A methionine in a short loop between helices, with glutamates nearby, gives this site its mix of greasy and acidic character. It belongs to our target, an ArsC/Spx/MgsR family protein from Maridesulfovibrio sp., and the binder facing it is a nanobody. Every structure and every shift in binding here comes from computation, not experiment.

Target sequence: MDFTIRHIVKETPTKDEFLAWQKIAGVDKKKFVNTNGKKYKDMGLKETIDAMSDAELFELISADGMLVKRPILVNDDFVLIGFKLKEWEERF

Starting nanobody: EVQLVESGGGQVETGGSLRLSCQASGSTSSIFDMAWFRQRPGKEREFVATIRASDGSTTYGSSVKGRFTISRDNAKSTVYLQMNSLKPEDTAVYYCYALTARGASWGQGTQVTVSS

This is the structural model for those sequences.
Amino acid sequence: MDFTIRHIVKETPTKDEFLAWQKIAGVDKKKFVNTNGKKYKDMGLKETIDAMSDAELFELISADGMLVKRPILVNDDFVLIGFKLKEWEERF
Amino acid sequence: EVQLVESGGGQVETGGSLRLSCQASGSTSSIFDMAWFRQRPGKEREFVATIRASDGSTTYGSSVKGRFTISRDNAKSTVYLQMNSLKPEDTAVYYCYALTARGASWGQGTQVTVSS
Repeated sequence: MDFTIRHIVKETPTKDEFLAWQKIAGVDKKKFVNTNGKKYKDMGLKETIDAMSDAELFELISADGMLVKRPILVNDDFVLIGFKLKEWEERF
Repeated sequence: EVQLVESGGGQVETGGSLRLSCQASGSTSSIFDMAWFRQRPGKEREFVATIRASDGSTTYGSSVKGRFTISRDNAKSTVYLQMNSLKPEDTAVYYCYALTARGASWGQGTQVTVSS
């Protein structure tokens, strides 16, 4: 079993890492965002995020790890975002 | 960083019009979006309209769609909110907003009061 675990606040992923992971996972940009957090709400992001490009959003959340959805599991073949027991069981 | 200053608020009768302006200064080339939010007395801040810096596309809150128009003058780093067919429910403090990679910047707010 091979995967990478990162402390998102201490080692926030870069814009380029998010772009690469998005390509692997095949998901919408918003899957990487912690939408339940106070910072997301206080920034008014819910109302403005759809107007942003993927690159702009990833630049924003790479600068502030508190905006990043966690955990993120990265493997050569897949990326899992957030804890979803069923998805993890299917991979292991 | 970006500083935002609103102007154009005031009092107007129901059915009237007002135009708000917001002047951005500082690192204005880094702005992804500019927007207007408002806060009615005793209510949470709510979205009004946004304009995308890259292509000028706009989005409106359901309560203002068809009555309000957001626009931008890129040469002056200024965003406008044209408010038509105003209702007493539009009475609020209106805040200018800019979003960059460093986060959100908010203006000080400008009061709009719509009398019946």

In the starting model, the nanobody's three binding loops, CDR1 to CDR3, all reach the target. Its Phe32 and Leu99 meet that methionine, Met52, while its Arg52 and Tyr97 form hydrogen bonds with the target's backbone. The framework joins in too, resting Phe37 and Phe47 against target Glu47. Each trial mutates the incumbent, the best nanobody so far, and is judged against it.

The first trial makes Phe32His in CDR1, and predicted binding is sharply reduced. The phenylalanine lies against target Met52 and Glu56, whereas with histidine the nanobody has no reliable modelled position. A smaller, more polar ring is probably a poor partner for methionine.

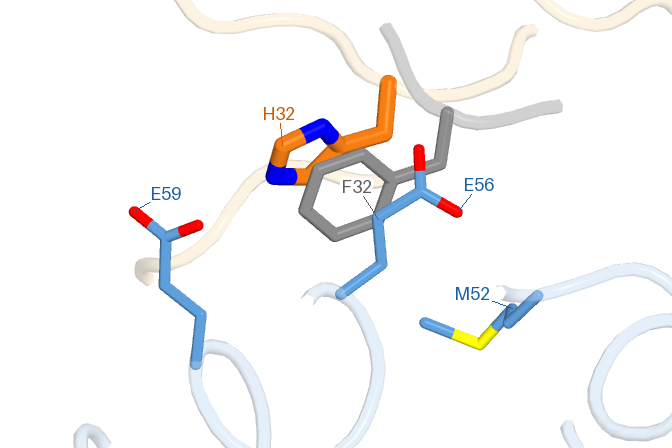
Phe32His beside target Met52, Glu56 and Glu59, with the old side chain gray, the new one orange and target residues blue. Each close-up shows one of several predicted models, with close polar atoms joined by dashes; the text follows the consensus of the predictions, so the two can differ.

Tyr97Leu and Ala101Gly, both in CDR3, send computed binding far down. The tyrosine nestles against target Met43 and Thr48, hydrogen bonding to Thr48 and the Met43 backbone, and the alanine touches target Glu59. Leucine has no hydroxyl and glycine no side chain, so either could explain why the variant's placement becomes uncertain.

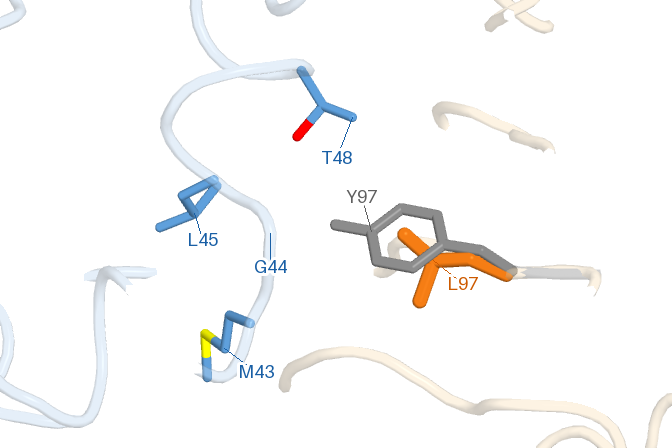
Tyr97Leu overlaid on the incumbent's pose, near target Met43 and Thr48.

Another CDR3 pair, Leu99Met with Ala104Leu, is predicted to diminish binding greatly. The original residues contact target Met52 and Met43, respectively, and no convincing complex emerges without them. Both replacements are hydrophobic, which suggests that shape or size matters as well as greasiness.

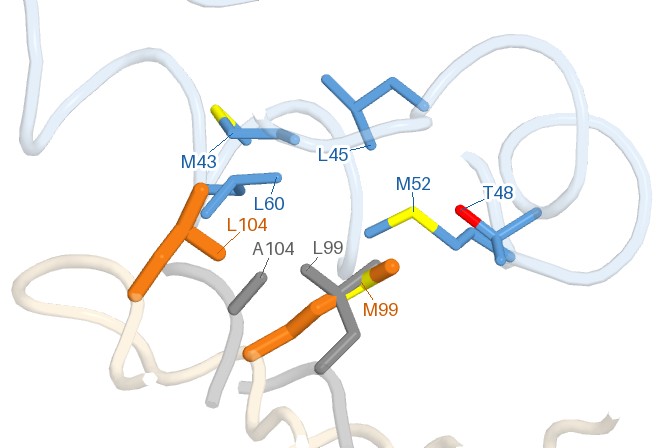
Leu99Met and Ala104Leu among target Met43, Met52 and Leu60.

With Leu99Ile and Ala104Met, predicted binding is again much reduced. The same methionine contacts are at stake, and the new geometry is unresolved. This trial and the previous one both enlarge the nanobody's Ala104, hinting at crowding near target Met43, though neither isolates that mutation.

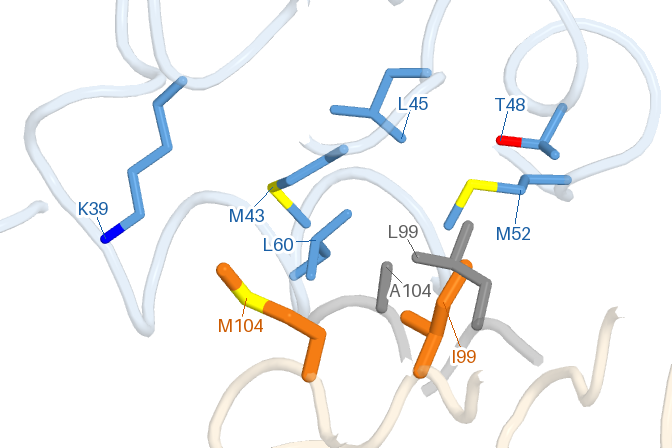
Leu99Ile and Ala104Met with target Met43, Leu45, Met52 and Leu60.

Computed binding goes down steeply for Phe32Lys plus Ala101Gly. Lysine might seem a natural partner for target Glu56, but it gives up the ring lying on target Met52, while glycine removes the methyl group at target Glu59. The model settles on no clear arrangement, so any charge attraction appears insufficient.

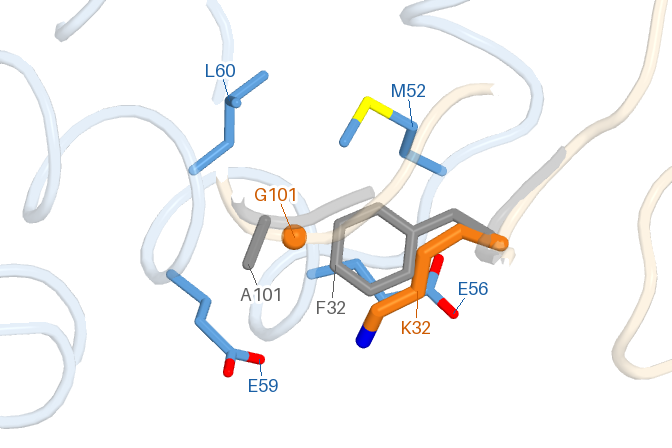
Phe32Lys and Ala101Gly overlaid on the incumbent's pose, by target Met52, Glu56 and Glu59.

Phe32Met, tried alone, is predicted to diminish binding severely. Methionine keeps the position hydrophobic, yet yields no dependable fit against target Met52 and Glu56. Taken with histidine and lysine, it suggests that this spot prefers a broad, flat, nonpolar ring.

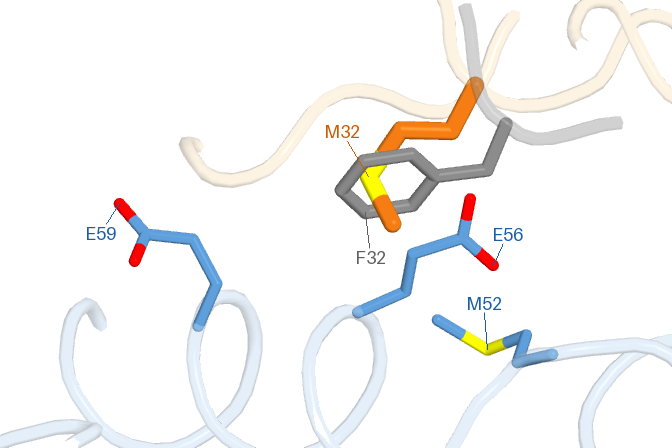
Phe32Met next to target Met52, Glu56 and Glu59.

Next come Leu99Asp and Gly103Phe in CDR3, and predicted binding is heavily reduced. Aspartate puts a charge where leucine meets target Met52, and phenylalanine adds bulk where glycine only grazes target Met43 and Leu60. Burying a charge and crowding the loop are both plausible costs, but the complex is too uncertain to tell.

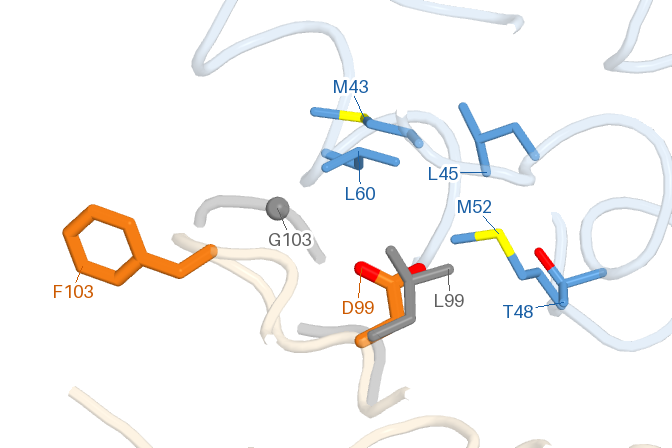
Leu99Asp and Gly103Phe overlaid on the incumbent's pose, near target Met43, Met52 and Leu60.

Combining Ala101Leu with Gly103Ser also drives computed binding far down. Both enlarge small residues, one against target Glu59 and the other skimming target Met43 and Leu60, and the nanobody no longer docks convincingly. This stretch of CDR3 may have little room to spare.

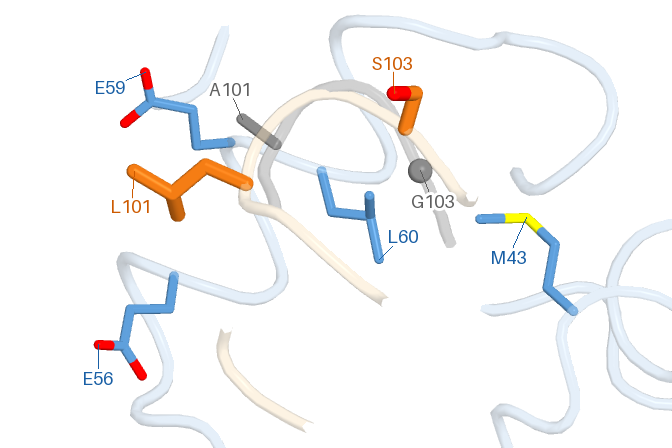
Ala101Leu and Gly103Ser with target Met43, Glu59 and Leu60.

Thr28Val in CDR1 and Thr50Ile in CDR2 are together predicted to boost binding. Position 28 makes no lasting target contact before or after. At position 50, threonine only brushes target Thr48, but isoleucine presses against both Thr48 and Ala51, and the nanobody's Phe37 now reaches Thr48 too. Fuller nonpolar packing on this helix is the likely reason, though the mutations are not tested separately. Both pass into the new incumbent.

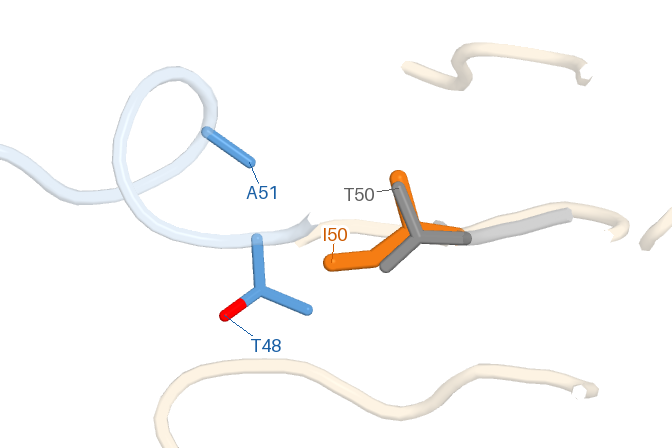
Thr50Ile beside target Thr48 and Ala51.

When CDR2 takes Ile50Ser and Arg52Leu, predicted binding is greatly reduced. The incumbent's arginine hydrogen bonds to the backbone of target Ala51, leans on Ser53 and forms a salt bridge with Glu56. Leucine cannot supply those polar interactions, and serine offers little of isoleucine's packing surface. Either loss could leave the complex as ill defined as it is.

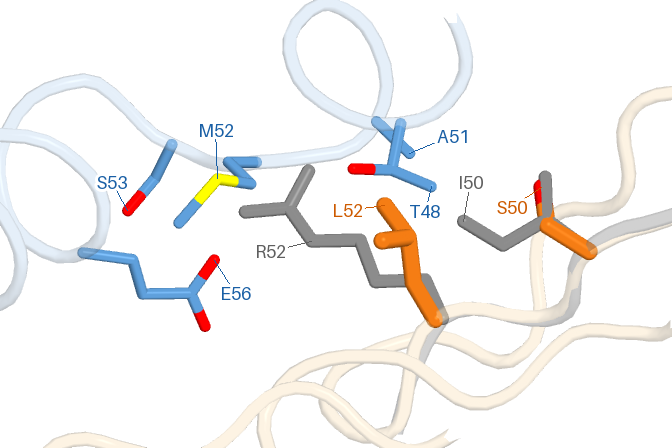
Ile50Ser and Arg52Leu overlaid on the incumbent's pose, by target Thr48, Ala51 and Glu56.

Arg52Lys with Gly103Arg takes computed binding down a long way. Lysine keeps the positive charge but lacks the forked tip that may let arginine engage target Ala51 and Glu56 at once. The new arginine, meanwhile, brings bulk and charge near target Met43 and Leu60. Without a trustworthy structure or separate tests, the cause stays open.

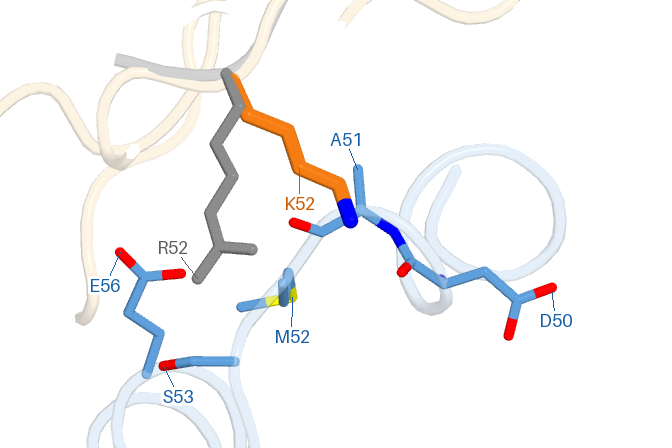
Arg52Lys overlaid on the incumbent's pose, near target Ala51, Ser53 and Glu56.

The pair Ile50His and Arg52Ile is predicted to diminish binding drastically. A polar ring replaces the hydrocarbon on target Thr48 and Ala51, while a hydrocarbon replaces the charged partner of target Glu56. Both look chemically mismatched, although the variant cannot be placed firmly enough to check.

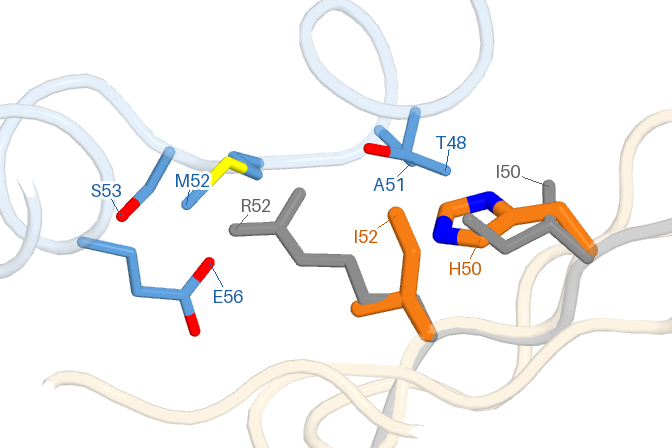
Ile50His and Arg52Ile overlaid on the incumbent's pose, with target Thr48, Ala51 and Glu56.

For Gly103Asn alone, predicted binding is reduced, though less severely than in the earlier setbacks. Glycine's faint contact with target Met43 and Leu60 hardly explains this, and asparagine's contacts are uncertain. The loop may depend on glycine's small size or backbone freedom.

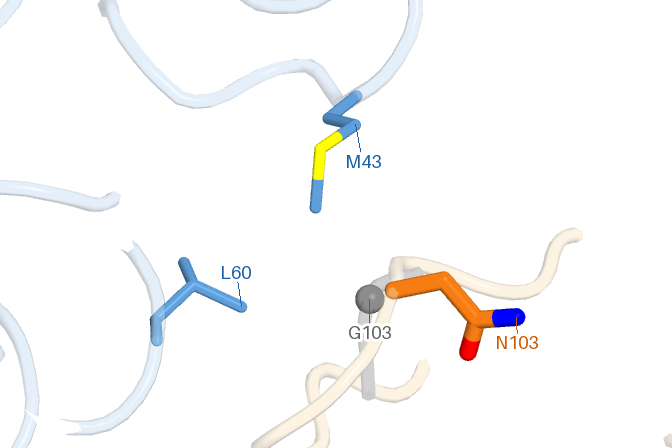
Gly103Asn next to target Met43 and Leu60.

Leu99Ile returns, now with its CDR3 neighbor Thr100Ser, and computed binding goes up. Where leucine meets target Met52, isoleucine settles against Leu45 and Leu60, perhaps because branching nearer the backbone suits that hydrophobic patch. Position 100 only skims target Leu60 either way, and the nanobody's Trp106 gains a hydrogen bond to the backbone of target Asp42. Both mutations are kept. The result casts suspicion on Ala104Met in the earlier pairing, although the incumbent has also changed since then.

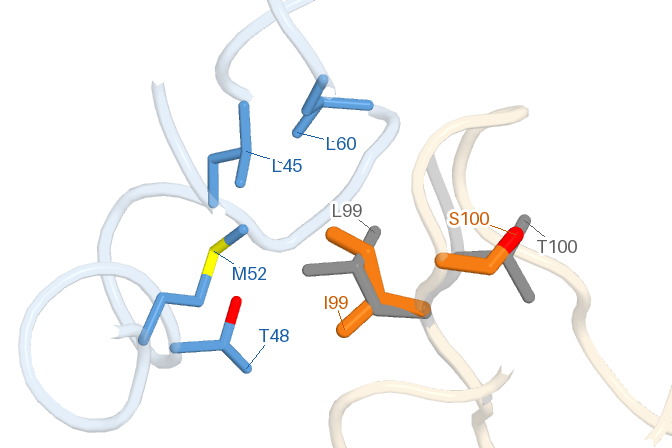
Leu99Ile and Thr100Ser among target Leu45, Met52 and Leu60.

With Ile99Val and Ala101Ser, predicted binding is sharply reduced. Valine is a carbon smaller and may fall short of target Leu45 and Leu60, while serine adds a hydroxyl where alanine touches target Glu59. The model offers no firm arrangement, and either mutation could be responsible.

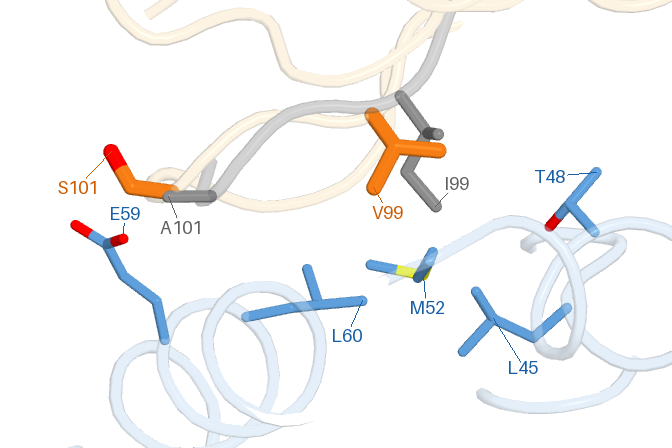
Ile99Val and Ala101Ser with target Leu45, Glu59 and Leu60.

Pairing Arg52Ser with Ala101Ser makes computed binding go down markedly as well. Serine is probably too short to replace arginine's links to target Ala51 and Glu56, and the docking becomes unreliable. Every replacement of this arginine has fared badly, but always alongside another mutation.

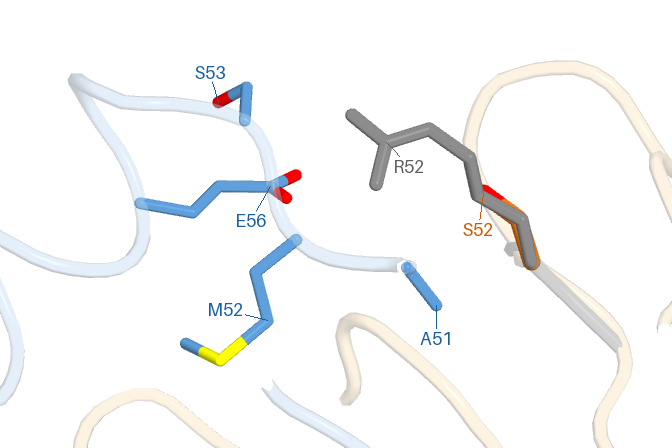
Arg52Ser overlaid on the incumbent's pose, by target Ala51 and Glu56.

Asp33Leu changes CDR1 alone, and predicted binding is improved. Aspartate holds a negative charge close to the similarly charged target Glu56. Leucine instead lies against target Thr48 and Ala51, so it probably both relieves repulsion and adds packing. The nanobody's Ile50 gives up its contact with target Ala51 and its Trp106 loses the recent hydrogen bond, yet this variant becomes the incumbent.

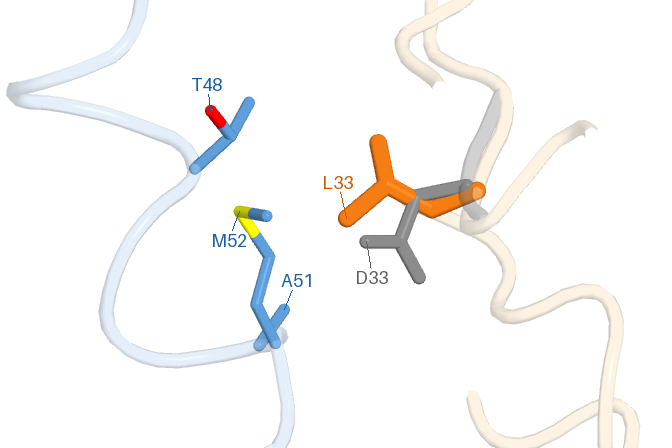
Asp33Leu beside target Thr48, Ala51 and Met52.

Leu33Tyr, together with the reversion Ile99Leu, is predicted to diminish binding greatly. On paper the interface looks richer. Tyrosine contacts target Ala51, Met52 and Glu56, hydrogen bonding to Glu56 and the Ala51 backbone. Leucine touches target Met52 as well as Leu60, and the nanobody's Trp106 bond returns. Against that, target Thr48 loses its packing with position 33 and its hydrogen bond with the nanobody's Tyr97. These contacts do not readily explain so large a drop.

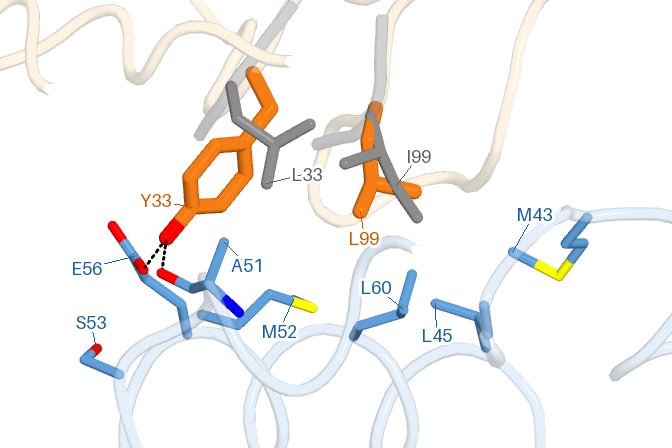
Leu33Tyr and Ile99Leu among target Ala51, Met52, Glu56 and Leu60.

The best design overall therefore carries Thr28Val, Asp33Leu, Thr50Ile, Leu99Ile and Thr100Ser. Its predicted binding is greatly improved over the start, and its interface is modelled with confidence.

Final nanobody: EVQLVESGGGQVETGGSLRLSCQASGSVSSIFLMAWFRQRPGKEREFVAIIRASDGSTTYGSSVKGRFTISRDNAKSTVYLQMNSLKPEDTAVYYCYAISARGASWGQGTQVTVSS

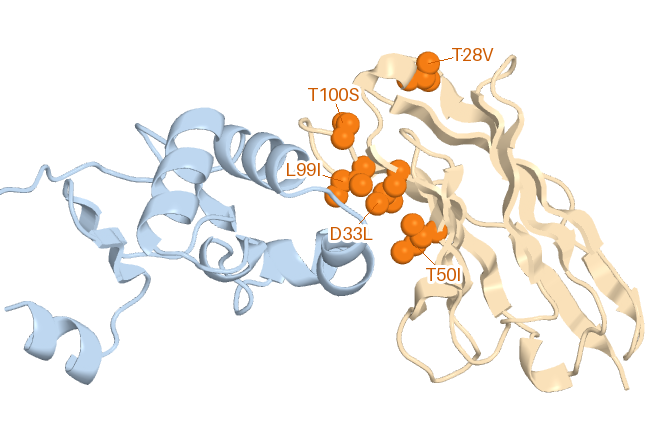
The whole final complex, with the target pale blue, the nanobody pale orange and side chains that differ from the start as orange spheres.

For this target, the predictions favor closely fitted hydrophobic side chains supported by well-placed polar ones. On the nanobody, that means leucine at 33 and isoleucine at 50 over the target's Thr48 helix, phenylalanine at 32 against target Met52, and isoleucine at 99 against target Leu60. The polar anchors appear to be the nanobody's Arg52, joining the target's Ala51 backbone and Glu56, and its Tyr97, joining the target's Met43 backbone and Thr48. Framework Phe37 and Phe47 cover target Glu47, and framework Arg45 bonds to the backbone of target Asp42, though no trial tests them.

The predictions also favor keeping the nanobody's Ala101, Gly103 and Ala104, with the caveat that most of this evidence comes from paired mutations. They argue against an acidic residue near target Glu56, against replacing the ring at 32 or either polar anchor, and against adding bulk to the small residues of CDR3. Extra hydrogen bonds alone are no guarantee of better predicted binding.